# Side-chain changes in a minibinder against an Hsp90 ATPase activator homologue

The target is the Activator of Hsp90 ATPase homologue 1/2-like C-terminal domain-containing protein from Bacillales.

Target sequence: MEHNTIEQEIFIDAPVQKVWEFVSAPAWWVGENGPDHITIDGNRVVAECKYGRFPVLIETTNAPSSIACRWASSYPGEEPKAGNSTLVEFSLTPENGGTQLKVTESGFAHLDAPESDQIRFFEENSEGWSMMLNVIKDRAQ

Starting minibinder sequence: RSGEYTVYKLLMSLFAKYRMLAERLEEAEEEGEEEEEEELEEEMEVALELIEELLRMMTPERIRRLIERNGGEPEEIRRLMRRVLREKERQ

In silico complex, binder last:
């Protein structure tokens, strides 16, 4: 499926450890100042703000190189499960004194929704990642 | 600039929430669940208020792009985007 996996990268002029601290922080993407409330229960992280509730399941963590988590970003408030979630992976590679950060989000073609919705979700999240990678860069530098 | 990226993601989440609430409202109406209907309508109103807050944080150019890309959203959301855009352009 052509619209199954988003893959984007950005170079950040900051050490791997500093970028890692940001991307591994619970629910960093909810707002500029973070969420109003965070609940952590094992691998389950729930970020809450007045605009919504965002459960995330952390699946693997290999500090400081990679982190993978599952989220139901197109199904607000729902717990991630088969059919409503995608897998987000960050990979951090040291390069020339800075960090090459790669994000992938995969599984849009497996969402329990019509193909037109799957494509729309893919396109929405692709634009979102383009913006969010710049947020990470700005905050880590 | 970084706040714009977060606003966009939250906005897309609220659009999805509004669609889900509207779908559930239709089901509740068919089932005759009057208490649930009222609750869903209230949630939808709150969602629209939050959507408006987020839209007002965006530039007119960004809102125009949203309108162009989101023609499939419920009419209430589309009307809200156009109204906020007109108000911001009146400056």
């Amino acid at each position: 499926m052509e619209h199954n996996t988003i893959e984007q990268e950005i170079f950040i002029d900051a050490p791997v450890q500093k970028v890692w601290e940001f991307v591994s922080a619970p629910a960093w993407w909810v707002g500029e100042n973070g969420p109003d409330h965070i609940t952590i229960d094992g691998n389950r992280v729930v970020a809450e703000c007045k605009y919504g509730r965002f459960p995330v399941l952390i699946e693997t963590t290999n500090a400081p190189s990679s982190i993978a988590c599952r989220w139901a970003s197109s199904y607000p408030g729902e717990e991630p499960k088969a059919g409503n979630s995608t897998l987000v992976e960050f990979s951090l590679t040291p390069e020339n004194g800075g960090t090459q950060l790669k994000v992938t989000e995969s599984g849009f073609a497996h969402l329990d929704a019509p193909e037109s919705d799957q494509i729309r979700f893919f396109e929405e999240n692709s634009e979102g990642w383009s913006m969010m990678l710049n947020v990470i860069k700005d905050r880590a530098q | 600039r970084s706040g714009e990226y977060t606003v966009y993601k939250l906005l897309m989440s609220l659009f999805a929430k509004y669609r889900m609430l509207a779908e559930r409202l239709e089901e509740a109406e068919e089932e005759g669940e009057e208490e649930e209907e009222e609750e869903l309508e209230e949630e939808m109103e709150v969602a629209l208020e939050l959507i408006e807050e987020l839209l007002r944080m965006m530039t007119p150019e960004r809102i125009r792009r949203l309108i162009e890309r989101n023609g499939g959203e419920p009419e209430e959301i589309r009307r809200l985007m156009r109204r906020v855009l007109r108000e911001k352009e009146r400056q």

All structures and binding effects described here are computed with a model, not measured.

## Helix 1 and its flanking contacts

The first candidate combines L10D, T59P and R62K. In the starting binder, L10 of helix 1 rests against target C49, Y51 and F54, while loop residue T59 has no stable partner. R62 of helix 3 forms a salt bridge with target E127 and touches M131. Predicted binding is reduced, and the binder cannot be placed reliably. A carboxylate is probably costly on the nonpolar patch that leucine covered, although the other changes may contribute.

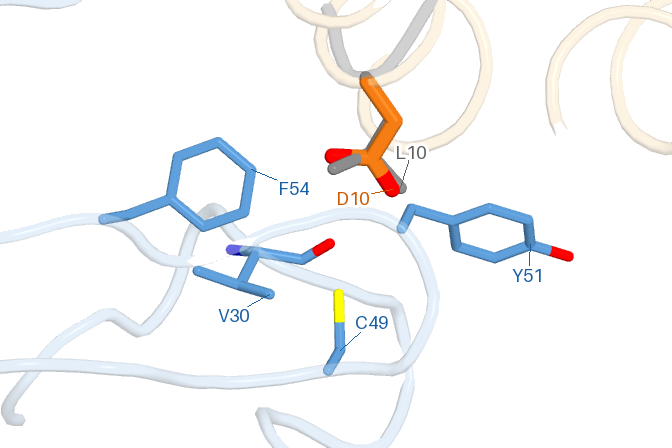
L10D overlaid on the starting pose, with the old side chain gray, the new one orange, and target V30, C49, Y51 and F54 blue. Only one of the repeated predictions is pictured each time, with dashes for its possible hydrogen bonds; the text counts only contacts that most of the models share.

A16I, also made on the starting design, enlarges a helix 1 alanine that touches P76 in a target loop. The predicted effect is negative. No dependable arrangement emerges, but a β-branched side chain may be too bulky for this spot, and it favors a helix less than alanine does.

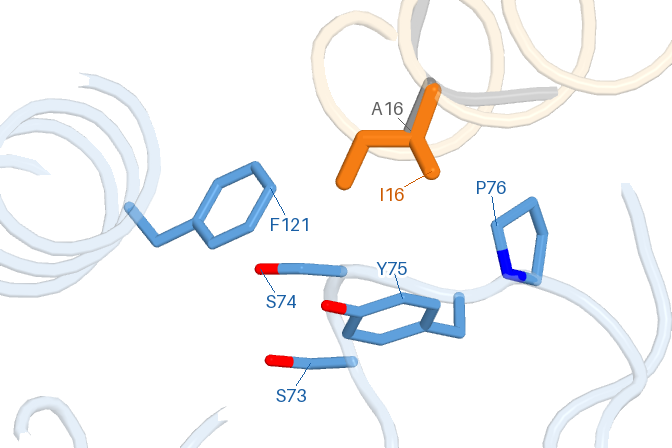
A16I overlaid on the starting pose, near target S73, S74, Y75, P76 and F121.

S2N, Y5I and L54N are tested together. Binder S2, in the N-terminal loop, touches target V135; Y5 of helix 1 lies against target M131 and M132; and L54 of helix 2 meets target Y51. The combination reduces predicted binding relative to the start and leaves the new contacts uncertain. Removing a ring from the methionines and making position 54 polar could each weaken nonpolar packing.

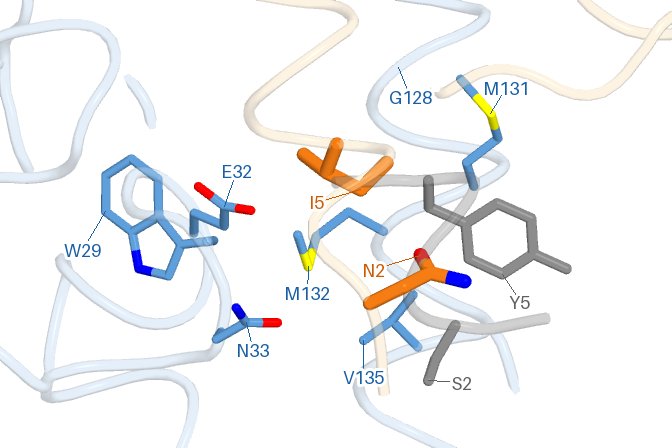
Y5I and S2N, with target W29, E32, N33, M131, M132 and V135.

Y5F, T6G and K9V all fall in helix 1. Binder Y5 contacts the target methionines, T6 sits against target V30 and G31, and K9 hydrogen-bonds to target N125. Predicted binding is reduced against the start, with no well-defined complex. Glycine may loosen the helix and valine cannot make the lysine's hydrogen bond, but neither effect is separable from the loss of the tyrosine hydroxyl.

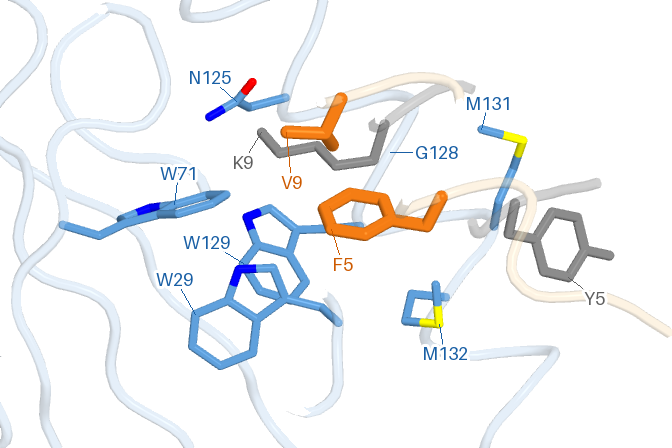
Y5F and K9V, with target W29, W71, N125, W129, M131 and M132.

K9I alone replaces the starting lysine, the partner of target N125. Its predicted effect is negative, and the binder's placement is uncertain. Hydrophobicity by itself therefore seems insufficient at position 9. Isoleucine gives up the hydrogen bond and may lack the reach or shape to offer anything in return.

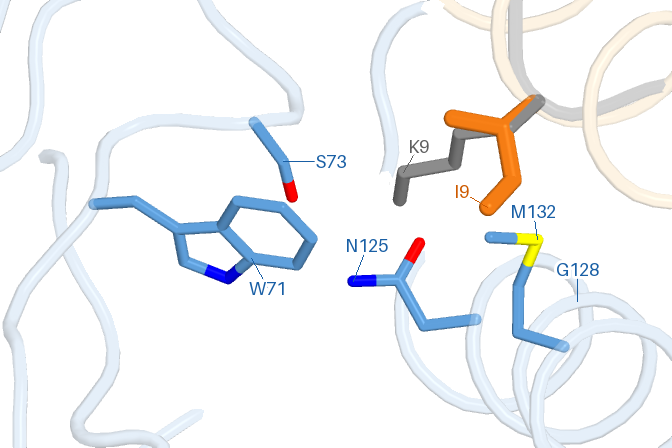
K9I overlaid on the starting pose, near target W71, S73, N125, G128 and M132.

The next candidate carries K9Y, S13F and A16S, along one face of helix 1. The original residues contact target N125, F54 and P76, respectively. Compared with the start, predicted binding is reduced, and no contacts can be assigned with confidence. Phenylalanine may crowd the space that serine occupies beside target F54, so the result does not rule out a ring at position 9.

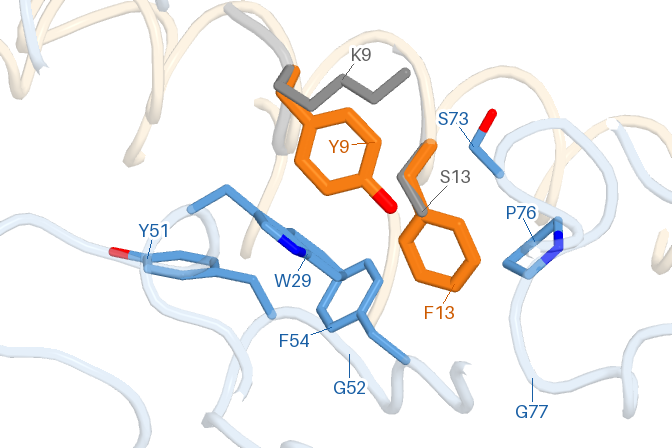
K9Y and S13F overlaid on the starting pose, near target W29, Y51, F54, S73 and P76.

L10Y, K17R, R19P and E53D span helices 1 and 2. Binder L10 covers target C49, Y51 and F54, whereas K17 and R19 make no lasting contact. Binder E53 forms a salt bridge with target K50 and a hydrogen bond with Y51. The set has a negative predicted effect, so the starting design is retained. The modelled complex is unreliable, but proline probably disrupts helix 1, tyrosine may be too large, and the shorter aspartate may miss its partners.

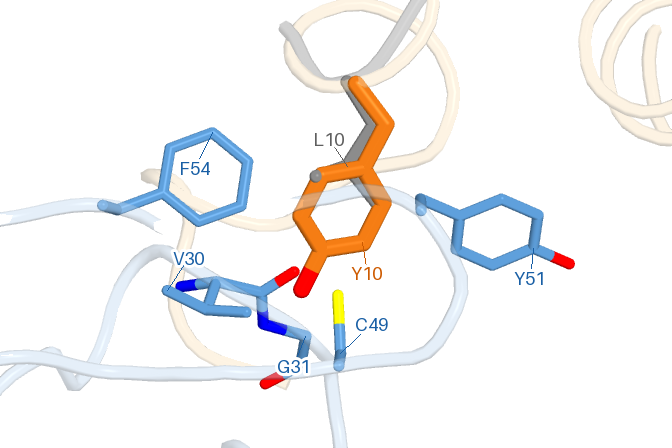
L10Y overlaid on the starting pose, near target V30, G31, C49, Y51 and F54.

Another candidate joins K9F with T59S and R62Q. Binder K9 bonds to target N125, T59 has no regular partner, and R62 engages target E127 and M131. Predicted binding is greatly improved, and all three changes pass into the best design so far.

F9 nestles among target W71, N125, G128, W129 and M132, while S59 and Q62 make no persistent contact. Elsewhere, binder Y8 gains a hydrogen bond to the backbone of target E124, R69 settles against target E127, and S2 loses its packing with target V135. A flat, nonpolar ring plausibly suits this tryptophan-lined site, although the candidate does not isolate K9F.

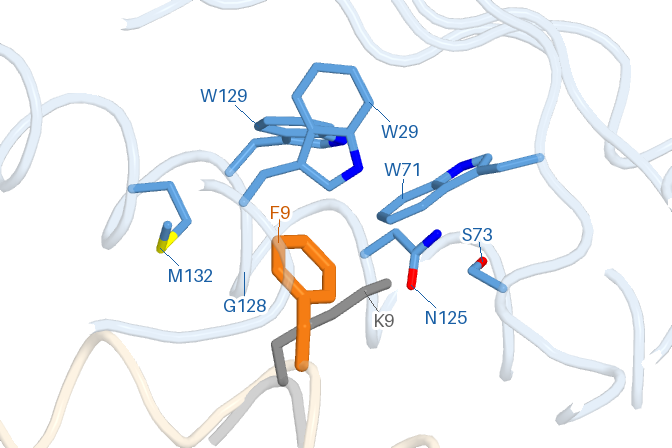
K9F, with target W29, W71, S73, N125, G128, W129 and M132.

## Helix 2, the N-terminal loop and nearby helix 1 sites

Y8F, S13L, L50F and E53Y are applied to the F9 design. Binder Y8 bonds to the backbone of target E124 and lies along E127, G128 and M131, and S13 touches target F54. Binder L50 and E53 both engage target K50 and Y51. The predicted effect is strongly negative, with no trustworthy placement. Likely contributors are the loss of the Y8 hydroxyl, the loss of the E53 charge and added bulk at position 13.

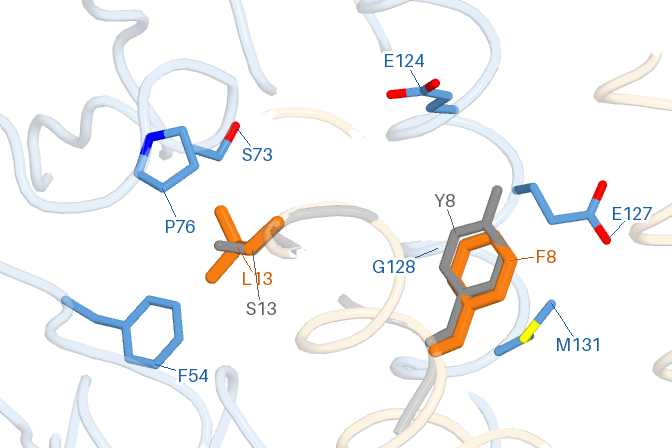
Y8F and S13L overlaid on the earlier pose, near target F54, P76, E124, E127 and M131.

G3N adds a side chain to a binder loop glycine whose backbone hydrogen-bonds to target E32. This reduces predicted binding, and the change is set aside. N3 touches target E32 without that bond. Binder E73 gains a salt bridge with target R120, but K17 and M20 lose contact with target P76. These distant effects suggest that, in this sequence context, the change alters how helix 1 sits.

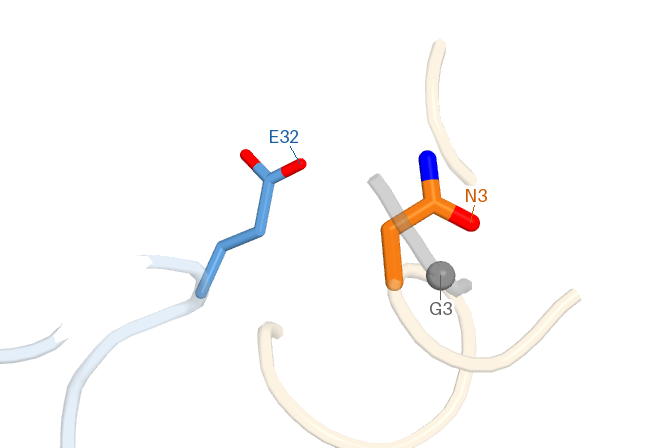
G3N, with target E32.

L50F is tested alone, at the helix 2 leucine that leans on target K50 and Y51. Predicted binding is essentially unchanged, and leucine stays. Phenylalanine meets the same target residues, so the site appears to accept either nonpolar side chain. L50F by itself is thus unlikely to explain the large loss seen when it accompanied Y8F, S13L and E53Y.

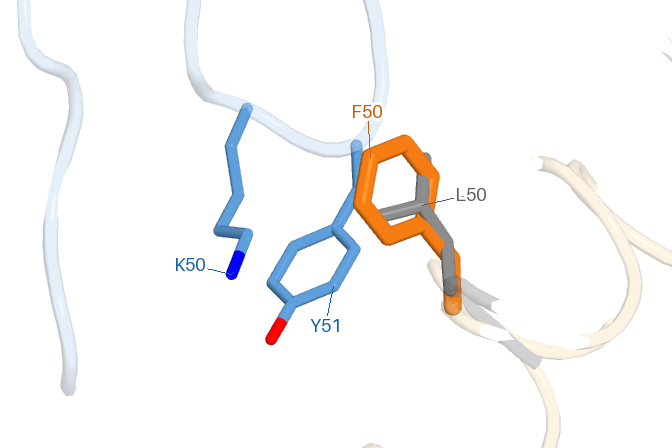
L50F, with target K50 and Y51.

## Contacts along the target helix

G3N is next combined with Y8H and F9V. Binder G3 bonds to target E32, Y8 follows the target helix from E124 to M131, and F9 occupies the site around target W71, W129 and M132. Predicted binding is sharply reduced, and the geometry is unresolved. The loss exceeds that of G3N alone, which implicates the helix 1 changes. Valine probably leaves the tryptophan site underfilled, and histidine may not reach the backbone of target E124.

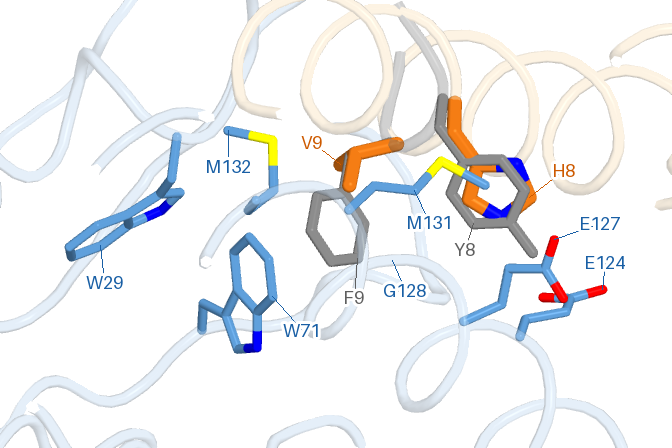
F9V and Y8H overlaid on the earlier pose, near target W29, W71, E124, E127, M131 and M132.

Q62R returns arginine to helix 3, where glutamine has no stable target partner. Predicted binding is improved, making this the best design so far. R62 restores the salt bridge to target E127 and the contact with M131. Binder F9 now also reaches target W29 and L10 reaches target C49, while R69 loses its packing against target E127.

Arginine seems well suited because it combines a positive tip for the glutamate with a long chain for the methionine. The result also suggests that the earlier gain with K9F and T59S came despite R62Q.

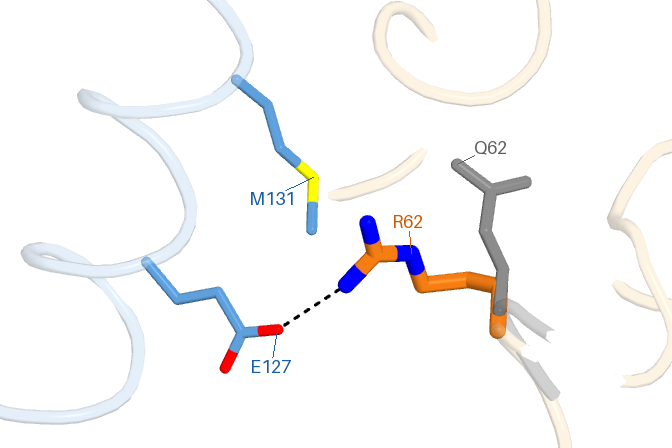
Q62R, with target E127 and M131.

Y5L, F9H and R62M are made on this updated design. Binder Y5 touches target M131 and V135, F9 sits among target W29, W71 and W129, and R62 pairs with target E127. Their joint predicted effect is large and negative, and no reliable complex results. Methionine cannot keep the salt bridge, and leucine and histidine may cover the nonpolar surface less well than the larger rings they replace.

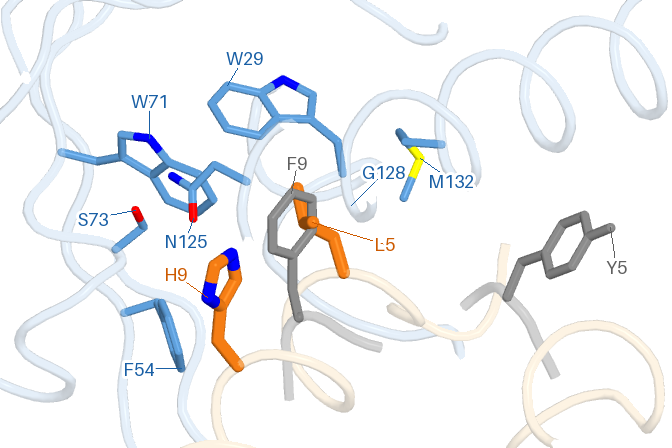
F9H and Y5L, with target W29, F54, W71, S73, N125, G128 and M132.

Y5F, F9V and S13Y alter successive turns of helix 1, where the existing residues meet target M131 and V135, the tryptophan site, and F54, respectively. Predicted binding is greatly reduced, with the binder's position in doubt. Every candidate with valine at 9 or a large residue at 13 fares poorly, consistent with too little reach at one site and crowding at the other. Neither change is tested alone, however.

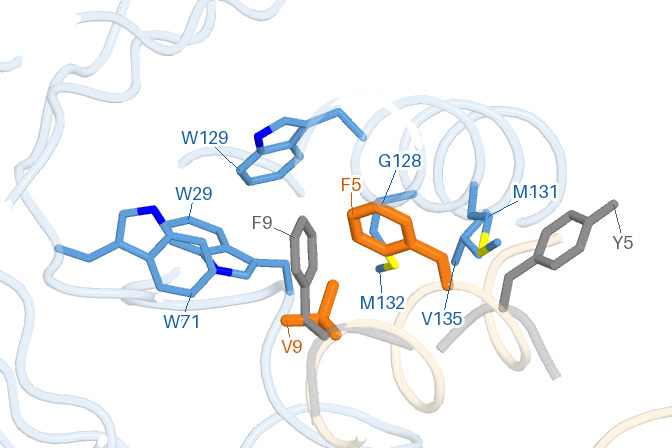
F9V and Y5F overlaid on the earlier pose, near target W29, W71, W129, M131, M132 and V135.

## The tryptophan site and the target loops

F9G, K17L, L50M and E53W form the next candidate. Binder F9 fills the tryptophan site and K17 touches target P76, while L50 and E53 hold the target loop at K50 and Y51. A strongly negative predicted effect follows, without interpretable contacts. Glycine would empty the site and may destabilize helix 1, and tryptophan cannot replace the charge pairing with target K50.

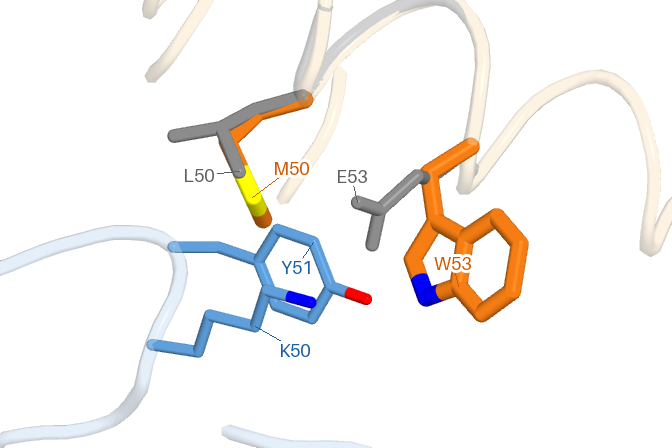
E53W and L50M overlaid on the earlier pose, near target K50 and Y51.

S2N, G3N, F9K and E75P are introduced together. In the best design so far, S2 only grazes target V135 and D138, and neither G3 nor E75 of helix 4 has a consistent partner. Binder F9 contacts target W29, W71, N125, G128, W129 and M132. Predicted binding is improved, and all four changes are carried forward.

The binder shifts on the target. K9 lies against target W71 and hydrogen-bonds to both the backbone and side chain of S73, rather than to N125 as at the start. N3 meets target V135, while N2 and P75 make no regular contact. Binder E4 gains target M131, Y5 trades target V135 for G128 and M132, and T6 leaves target E32 and V135.

Lysine may suit this pose by laying its methylene groups on the tryptophan while its amine reaches a polar partner. G3N, unfavorable alone earlier, here has no backbone bond with target E32 to lose. The gain cannot be assigned to any single change.

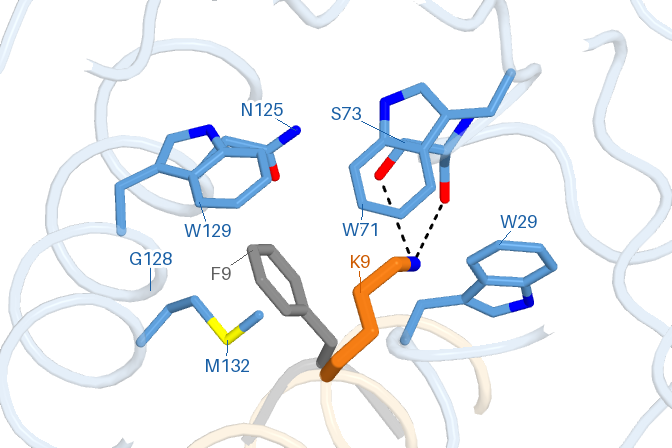
F9K, with target W29, W71, S73, N125, G128, W129 and M132.

R1S shortens the binder's first residue, which only brushes target N33 and D36. It leaves predicted binding about the same and is not kept. Serine makes similarly faint contact with target E32 and N33, suggesting that this terminal side chain contributes little.

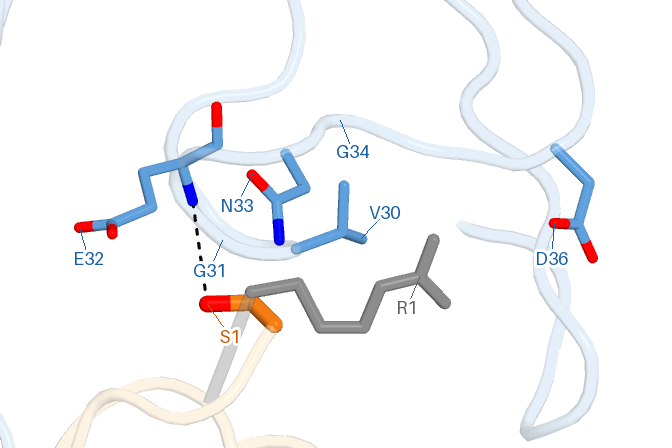
R1S, with target V30, G31, E32, N33, G34 and D36.

S13T, L14G and L54M alter the binder's contacts with a pair of aromatic residues: S13 touches target F54, and both leucines rest on target Y51. The predicted effect is negative, and the changes are dropped. T13 contacts target P76 instead, G14 loses target Y51, and M54 keeps it. Binder Y5 gains target W29, and T6 and K17 gain hydrogen bonds to the backbones of target V30 and Y51, respectively, while M20 loses target P76. Lost packing and a more flexible helix at position 14 may outweigh these additions, though L14G is not isolated.

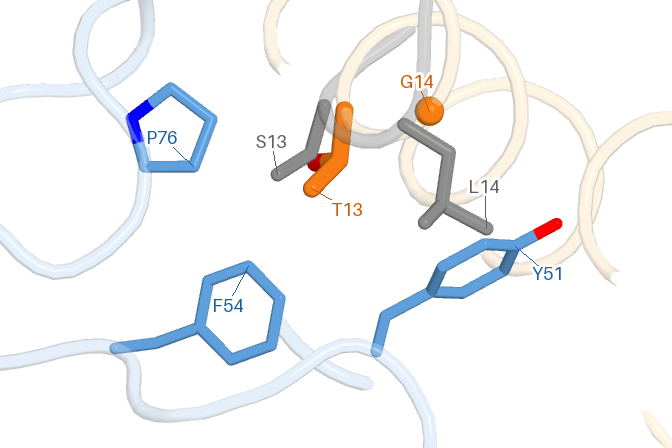
S13T and L14G, with target Y51, F54 and P76.

## The whole interface

The best design overall is the one produced by S2N, G3N, F9K and E75P.

Final sequence: RNNEYTVYKLLMSLFAKYRMLAERLEEAEEEGEEEEEEELEEEMEVALELIEELLRMMSPERIRRLIERNGGEPPEIRRLMRRVLREKERQ

Its predicted binding is greatly improved over the start, and its interface is modelled with confidence. Because positions 9 and 62 return to their original residues, it differs from the start only by S2N, G3N, T59S and E75P. Of these, only N3 contacts the target consistently, so direct contacts do not fully explain the gain.

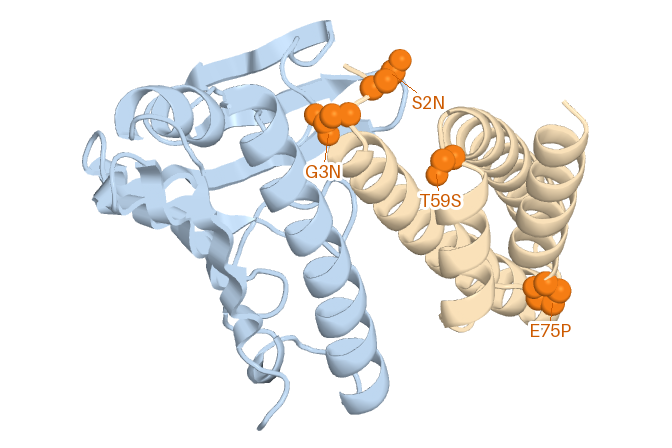
The final complex, with the target pale blue, the binder pale orange and side chains that differ from the start as orange spheres.

The predictions favor an interface carried by helix 1. Its Y5 and Y8 cover the target helix around G128 and M131, with Y8 also bonding to the backbone of target E124. Position 9 appears to need reach toward target W71, supplied by phenylalanine in one pose or by a lysine that also bonds to target S73 in another. Small residues at 13 and 16 fit beside target F54 and P76.

Nonpolar side chains at binder 10, 14, 50 and 54 surround target Y51, with leucine or phenylalanine acceptable at 50. Complementary charges flank this core: binder E53 pairs with target K50, and binder R62 and R69 with target E127. Arginine at 62 has the direct support of a single change.

The predictions disfavor isoleucine at 9 or 16. With less certainty, because the evidence comes from combined changes, they also argue against short side chains at 9, charge at 10, bulk at 13, loss of the glutamate at 53, and glycine or proline within helix 1.